Editing a minibinder against a rhodanese domain-containing protein

The target is a rhodanese domain-containing protein from Leotiomyceta.

Target sequence: MTSTENEKPWHEAYPAPKEVNPKTITRAELLALMKENGGSIPGRDFVLVDLRRMDHKGGTIRGSINLPAQSLYPSIPTLYETFKAAGVRKVIWYCGSSSGRGPRAAGWFSDYIAERGDNSMQSLVLIGGIKGWAKDSAEFTEFMDGYAPAAWTDQ

Starting binder sequence: MSDKYRLAILFLQMAHFFAMEGLKEGSKILLEYFEAVMESGGDEEELRRYLRKAERVVRANLEYLERKDPERAERFARYYERLRRLYERARRRR

The predicted pose of the binder on its target:
């Protein structure tokens, strides 16, 4: 049996995002947001989306939602409505740092926000992804779920 | 984020996984539960009922996947358990 499905990059089934330079957030800025507890503004919230597949080895940033990039595009309208209803103001996308999944997802979501005329929600990419986070220091790895240091030493 | 939206997101995450594994019927059912939860008032008893219904769907699909790929089924089971525990912790906090 030959497997000829999946010969093409998964994202070729979907349009390219119009926004090719989505807004970004650094891991230091994200860490500060995660530590913030006195800056609550009514209706403001943020969500982290880990775009890796289900077996995202080595752990994930604390509280992340996992939605693999490969199945994301058709769900963008549903995600927008869900996050909007939940009062989310920032949606922060990340992957490992391979193939550009983070910027692509952020761009797709940004396009949809703009199409809806929504000025209350931002779509941002975590610079350096989970690799940057997990390899930085204990300060960052303390804010991971399922942190497994061995996964990050092999590169 | 309220319990209602946390549970809806759990169902959406599981539906995505099922779709990627080719488990289309299970994925469709979880999307139906997602929609029902989103339309609900967020009553605690109602959310618990949907969680129990979703767990039966997950169990049935894990049994099917285990016959085809036991290693993948084990990873999925651990993944689901982690997501469920995160939901339960958030709910217990308030």
């Amino acid at each position: 049996m030959t497997s000829t499905e999946n010969e093409k990059p998964w994202h070729e089934a979907y349009p390219a995002p119009k926004e090719v330079n989505p807004k970004t957030i650094t891991r230091a800025e994200l860490l500060a947001l995660m530590k913030e507890n006195g800056g609550s503004i009514p209706g403001r919230d943020f969500v982290l989306v880990d775009l890796r597949r289900m077996d995202h080895k080595g752990g994930t940033i604390r509280g992340s939602i996992n939605l693999p990039a490969q199945s994301l595009y058709p769900s963008i309208p549903t995600l927008y409505e869900t996050f909007k209803a939940a009062g989310v103001r920032k949606v922060i996308w990340y992957c490992g740092s391979s193939s550009g999944r983070g910027p692509r997802a952020a761009g797709w979501f940004s396009d949809y926000i703009a199409e809806r005329g929504d000025n209350s929600m931002q779509s941002l990419v975590l610079i350096g992804g989970i690799k940057g986070w997990a390899k930085d220091s204990a300060e960052f790895t303390e804010f991971m779920d399922g942190y497994a240091p061995a996964a990050w030493t092999d590169q | 984020m309220s319990d209602k939206y946390r549970l809806a997101i759990l169902f959406l995450q599981m539906a995505h996984f099922f779709a990627m594994e080719g488990l289309k019927e299970g994925s469709k059912i979880l999307l139906e539960y997602f929609e029902a939860v989103m339309e609900s008032g967020g009553d605690e008893e109602e959310l618990r009922r949907y969680l129990r219904k979703a767990e039966r769907v997950v169990r049935a699909n894990l049994e099917y996947l285990e016959r085809k790929d036991p290693e993948r089924a084990e990873r999925f089971a651990r993944y689901y358990e982690r997501l469920r525990r995160l939901y339960e912790r958030a709910r217990r906090r308030r």

All structures and effects on binding described here are computed, and none has been tested by experiment.

1. Q: How does the binder mutant Y5S/H16F/G26A, edited in helices 1 and 2, compare with the starting design?
A: It is predicted to impair binding severely, so the starting design is the current lead. In the lead, Y5 rests on target A85 and A86, H16 lies against target L67 and hydrogen-bonds to S71 and S75, and G26 makes no stable contact. The mutant cannot be placed reliably on the target. It gives up both a large ring and a polar one, and their effects cannot be separated here.

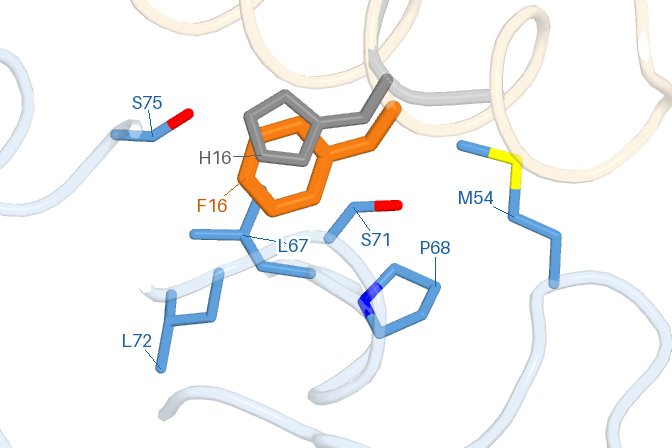
Binder edit H16->F near target L67, S71 and S75, with the old side chain gray, the new one orange and target residues blue. Dashes in these pictures mark polar contacts in a single prediction; the text counts only contacts that most of the models share.

2. Q: What follows from M20->L/L31->I/L86->R, in binder helices 1, 2 and 4?
A: Predicted binding is essentially unchanged, and the current lead stays. M20 touches target R53 and P68, whereas leucine lies against P68, Q70 and S71. Binder position 31 stays out of the interface. L86 only grazes target D145, while arginine hydrogen-bonds to target T60 and the S64 backbone, and binder R75 settles against target M54. The new contacts bring no net gain.

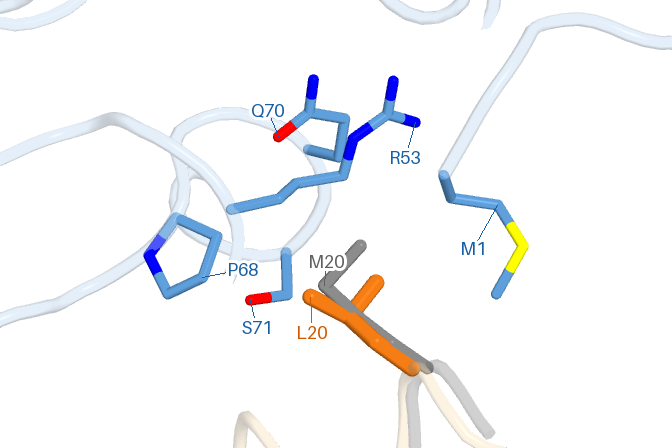
Binder edit M20->L beside target R53, P68, Q70 and S71.

3. Q: What does L12->P/Q13->A do in binder helix 1?
A: The mutant underperforms badly in silico and is dropped. In the current lead, L12 meets target L79, while Q13 lies on target I65 and hydrogen-bonds to the N66 backbone. No dependable bound arrangement emerges for the mutant. Proline tends to disrupt helices and alanine has no side-chain group for that bond, so either could be responsible.

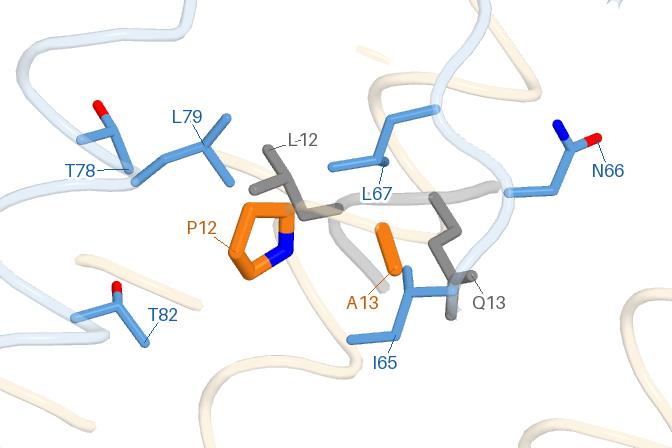
Binder edits L12->P and Q13->A near target I65, N66 and L79.

4. Q: How does I9->L/F34->W/F76->I, in binder helices 1, 2 and 4, fare?
A: It performs about as well as the current lead in silico and does not replace it. L9 keeps target T82 and F83 but leaves I65. W34 retains the contact with target T78, reaches E81 and adds a hydrogen bond to T82. I76 loses the phenylalanine's contact with target M54, and binder H16 loses its bond to target S71. Gains and losses may cancel.

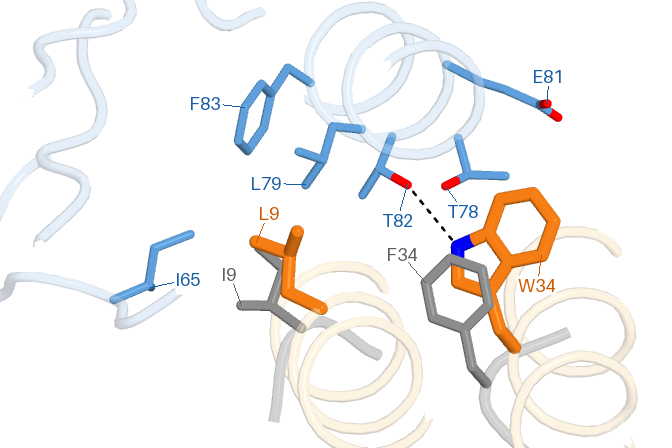
Binder edits I9->L and F34->W near target I65, T78, E81, T82 and F83.

5. Q: What is the effect of Y5->A/L12->I in binder helix 1?
A: The pair is predicted to impair binding greatly and is discarded. The complex becomes too uncertain to read contacts from. Alanine removes the ring that covers target A85 and A86, and isoleucine puts a branch close to the backbone where leucine meets target L79. The parallel with mutant 1 suggests that a small residue suits position 5 poorly, though neither mutant isolates it.

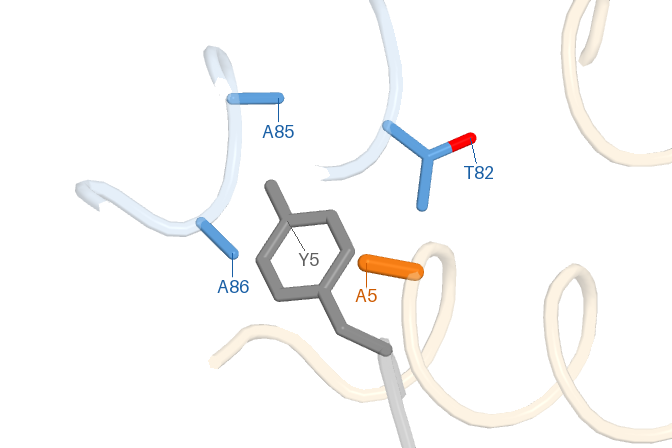
Binder edit Y5->A opposite target T82, A85 and A86.

6. Q: Where does F34->M/R75->A, in binder helices 2 and 4, leave the design?
A: It underperforms in silico, and the current lead stands. Methionine still touches target T78, but with a flexible chain in place of a flat ring. R75 only skims target D55, and A75 only skims M54. Binder R72 also ends up near target R53, so repulsion between positive charges may contribute.

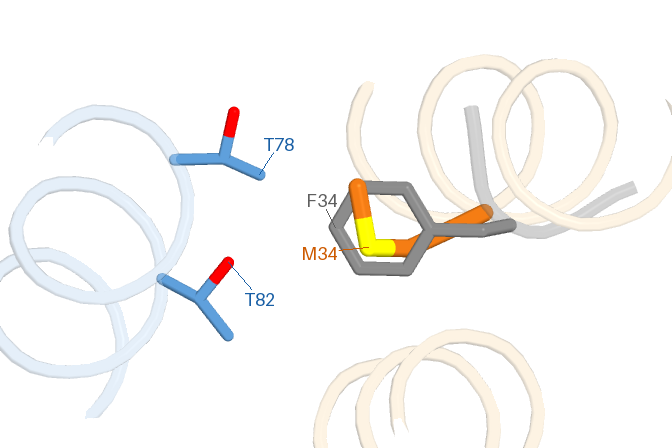
Binder edit F34->M next to target T78 and T82.

7. Q: What happens with F17->M in binder helix 1 and F76->T/R82->S in helix 4?
A: The model predicts impaired binding, and the edits are not kept. In the current lead, both phenylalanines press on target M54. M17 maintains that contact, but T76 hardly reaches it, and S82 loses the arginine's hydrogen bond to target H56. Thinner cover around the nonpolar M54 side chain is one plausible cost.

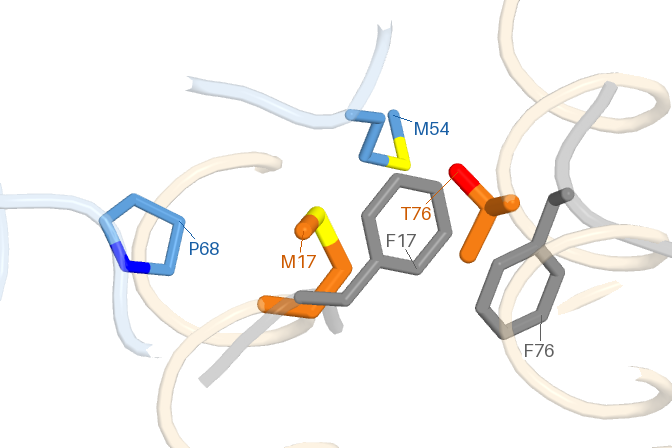
Binder edits F17->M and F76->T near target M54 and P68.

8. Q: How does the design respond to I9->Y/M38->F in binder helices 1 and 2?
A: This mutant underperforms the current lead in silico and is set aside. Y9 touches target I65, T82 and F83, just as isoleucine does, and F38 adds target A85 to the methionine's contact with T82. Elsewhere, binder R82 loses its bond to target H56. The bulkier rings may shift how the binder sits, but the contacts give no clear explanation.

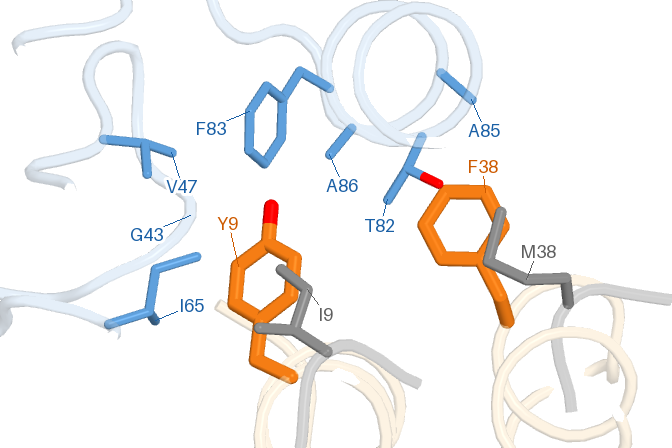
Binder edits I9->Y and M38->F near target I65, T82, F83 and A85.

9. Q: What comes of Y5->M/F17->W in binder helix 1 together with R75->Q in helix 4?
A: The combination is predicted to impair binding, so the current lead remains. M5 keeps target A86 but trades A85 for T82. W17 spreads from target M54 onto R53, N66 and P68, and Q75 also meets M54. Meanwhile binder I9 leaves target T82, and binder R82 no longer bonds to target H56. The broader cover around M54 apparently does not offset the other changes.

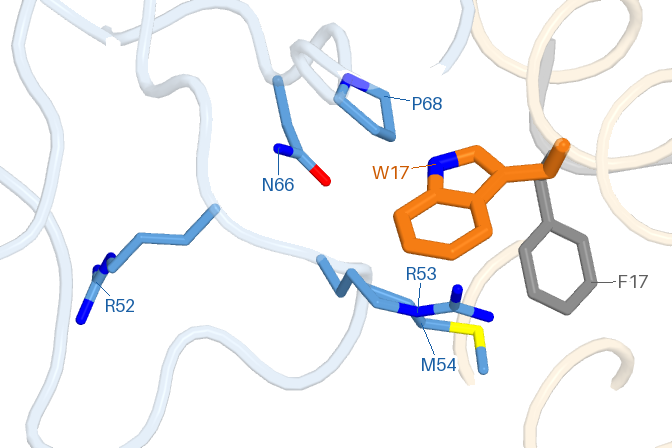
Binder edit F17->W among target R53, M54, N66 and P68.

10. Q: How does H16->Y/M38->F, in binder helices 1 and 2, perform?
A: It underperforms by a wide margin in silico and is rejected. No credible complex is obtained, leaving no counterpart to the bonds from H16 to target S71 and S75 or the contact of M38 with target T82. Since mutant 8 stays docked with F38, suspicion falls on Y16. Tyrosine may be too long for the space beside target L67 and S71.

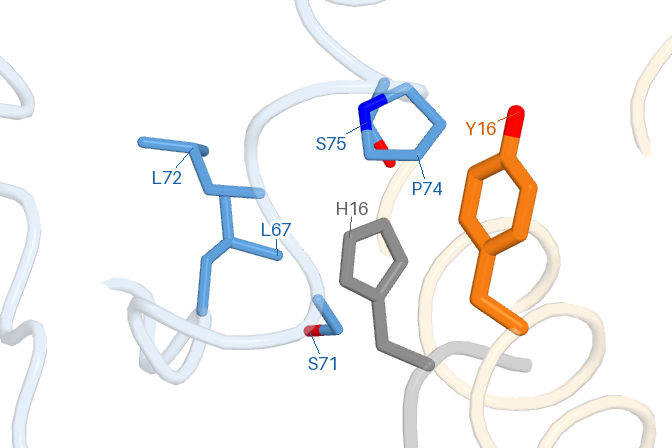
Binder edit H16->Y near target L67, S71, L72 and S75.

11. Q: What does F17->Y/F76->M do in binder helices 1 and 4?
A: It leaves predicted binding about level, and the current lead is retained. Y17 keeps target M54, adds N66 and P68, and hydrogen-bonds to N66, while binder Y79 loses its own bond to that residue. M76 lets go of target M54 as binder M20 and E21 move onto it. The contacts seem to be redistributed more than strengthened.

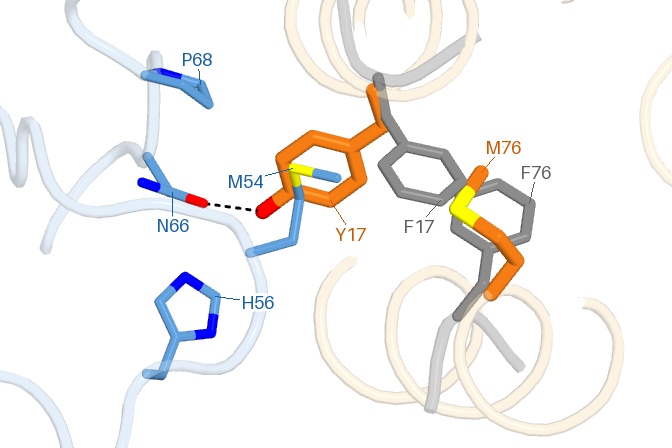
Binder edits F17->Y and F76->M near target M54, N66 and P68.

12. Q: What is the result of M1->L/Y5->F, in the binder's opening loop and helix 1?
A: Binding is predicted to be impaired, and neither edit carries forward. Binder residue 1 moves from target A86 to G43, where it forms a backbone-to-backbone hydrogen bond. F5 covers target A85 and A86 as tyrosine does. The cost could lie in the displaced chain end or the missing hydroxyl, although no hydrogen bond from Y5 to the target is seen.

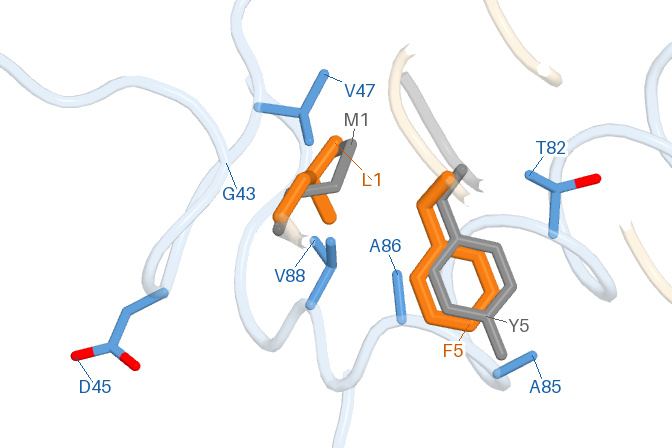
Binder edits M1->L and Y5->F near target G43, A85 and A86.

13. Q: How does F17->Y/R75->K, in binder helices 1 and 4, compare with the current lead?
A: It underperforms in silico and is not adopted. This time Y17 touches only target M54, without the N66 bond of mutant 11. K75 has no stable contact where arginine brushes target D55, and the bond from binder R82 to target H56 disappears. What tyrosine does at position 17 seems to depend on the accompanying edits.

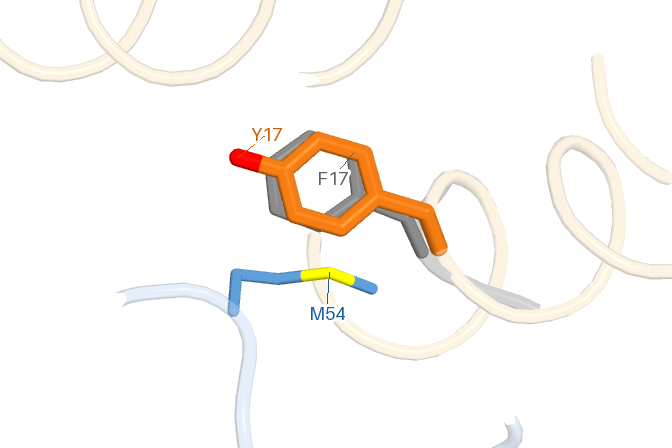
Binder edit F17->Y beside target M54.

14. Q: What follows from Y5->F/Q13->H in binder helix 1?
A: A large impairment of binding is predicted, and the current lead holds. The model finds no trustworthy way to dock the mutant. F5 still covers target A85 and A86 in mutant 12, which points toward H13 or the combination. A rigid histidine ring may be unable to copy the way glutamine lies along target I65 and reaches the N66 backbone.

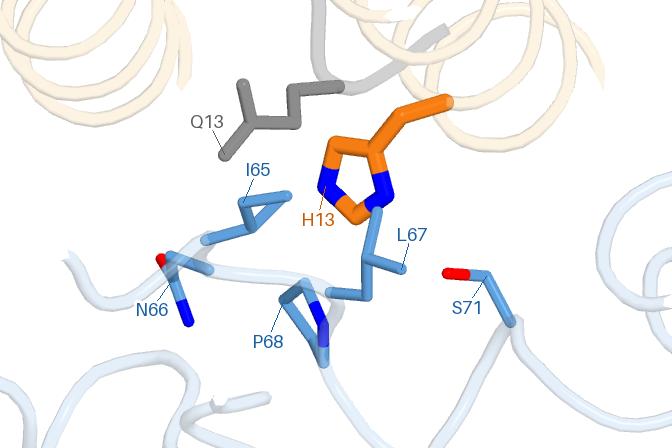
Binder edit Q13->H near target I65, N66 and L67.

15. Q: How does Q13->E/F34->H/R75->H, in binder helices 1, 2 and 4, fare?
A: It outperforms the current lead by a wide margin in silico and takes its place, carrying all three edits forward. E13, shaped like glutamine, preserves the contact with target I65 and the N66 backbone bond, and lies more closely against N66. H34 keeps target T78 and adds a hydrogen bond to T82, a natural pairing of a polar ring with a hydroxyl. H75 rests on target H56, whereas arginine only brushes D55. Binder L12 gains target T78 and T82, although binder R82 loses its H56 bond. No edit can take sole credit, and W34 bonds to T82 in mutant 4 without a net gain.

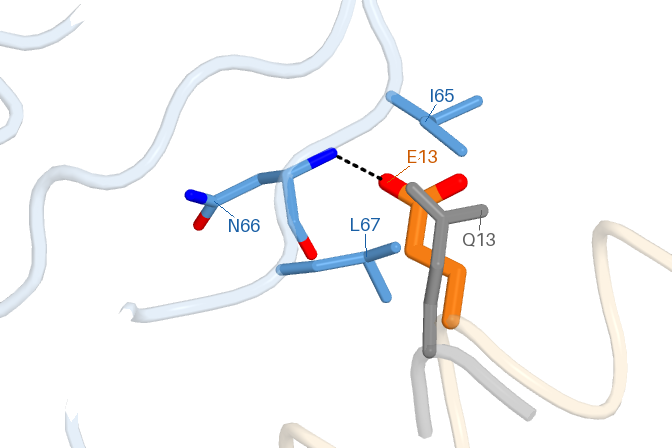
Binder edit Q13->E alongside target I65, N66 and L67.

16. Q: What does E13->R/M20->I/R82->Q, in binder helices 1 and 4, do to the current lead?
A: It is predicted to impair binding sharply and is discarded. R13 touches target I65 and L67 but loses the N66 backbone bond. I20 keeps target R53, P68, Q70 and S71, without the backbone hydrogen bond that M20 makes to R53 in the lead. Q82 has no stable contact where arginine grazes target I65, and binder H16 loses its bond to target S75. A long, positive side chain at 13 may unsettle this stretch of helix 1.

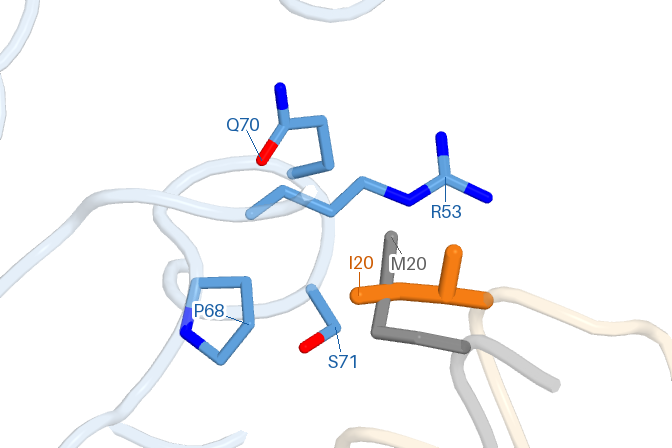
Binder edit M20->I near target R53, P68, Q70 and S71.

17. Q: What is the effect of Y50->I/N61->Y in binder helix 3?
A: The mutant is predicted to improve binding and becomes the current lead, with both edits kept. Neither position has a stable contact with the target before or after, and binder I9 actually loses its contact with target T82. The contacts do not explain the gain, which might arise from packing among the binder's own helices.

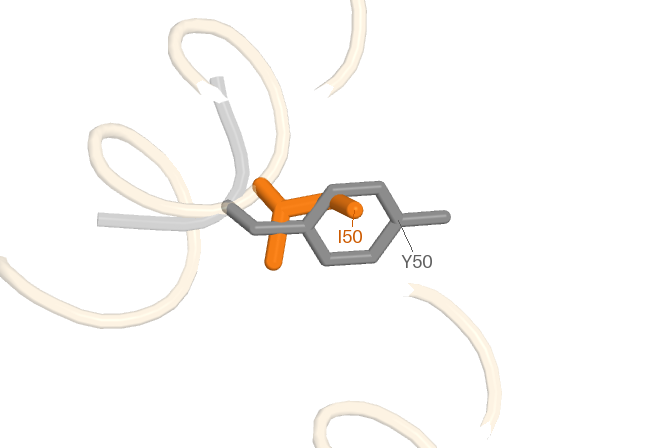
Binder edit Y50->I, with no target residue close enough to be drawn.

18. Q: How does H16->F/R82->K, in binder helices 1 and 4, perform?
A: It roughly matches the current lead in silico, and the lead stays. F16 gives up the hydrogen bonds to target S71 and S75 but lies against L67, P68, S71, L72 and S75. Binder residue 82 merely grazes target S64 instead of I65, and binder M20 leaves target S71. Broader packing may compensate for the lost bonds. This also suggests that F16 need not be the cause of the result for mutant 1, though the background differs.

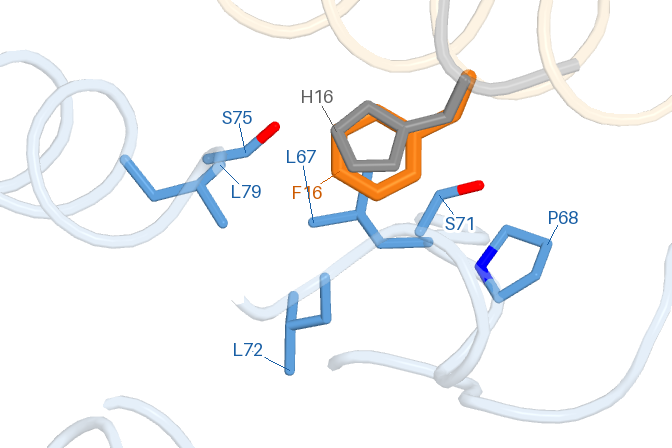
Binder edit H16->F among target L67, P68, S71, L72 and S75.

The best design overall is mutant 17, which carries Q13->E/F34->H/R75->H/Y50->I/N61->Y. It far outperforms the starting design in silico, and its interface is modelled with confidence.

Final binder sequence: MSDKYRLAILFLEMAHFFAMEGLKEGSKILLEYHEAVMESGGDEEELRRILRKAERVVRAYLEYLERKDPERAEHFARYYERLRRLYERARRRR

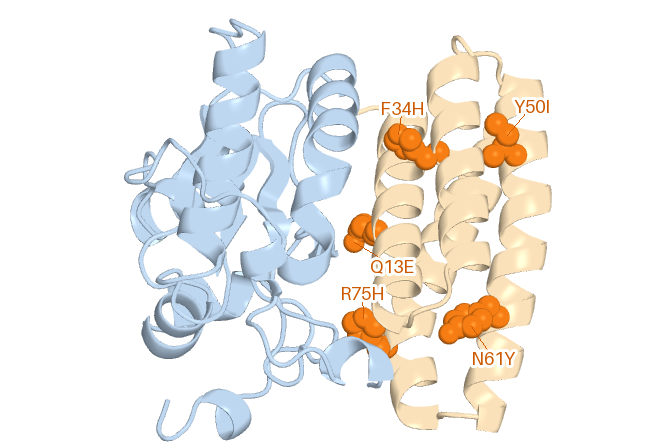
The final complex, with the target pale blue, the binder pale orange and side chains that differ from the start as orange spheres.

Against this target, the predictions favor an interface built on binder helix 1. They favor tyrosine at 5 over target A85 and A86, since every mutant replacing it underperforms, always alongside other edits. Aliphatic side chains suit position 9, against target I65 and F83, and leucine suits position 12, by target T78. Position 13 appears to need glutamate or glutamine to reach the target N66 backbone. At 16, histidine bonds to target S71 and S75, and phenylalanine is tolerated in the improved background. A ring at 17 covers target M54, and methionine at 20 spans target R53 to S71 by way of P68 and Q70.

On the flanks, the favored design places H34 and M38 against target T82, H75 by target M54 and H56, Y79 in a hydrogen bond with target N66, and E71 in a salt bridge with target K57. It also keeps I50 and Y61, away from the interface.

With the caution that edits are only ever tested in groups, the predictions argue against small residues at binder position 5, proline at 12, alanine, histidine or arginine at 13, tyrosine at 16, and paired bulky rings at 9 and 38. Extra contacts alone do not reliably improve predicted binding.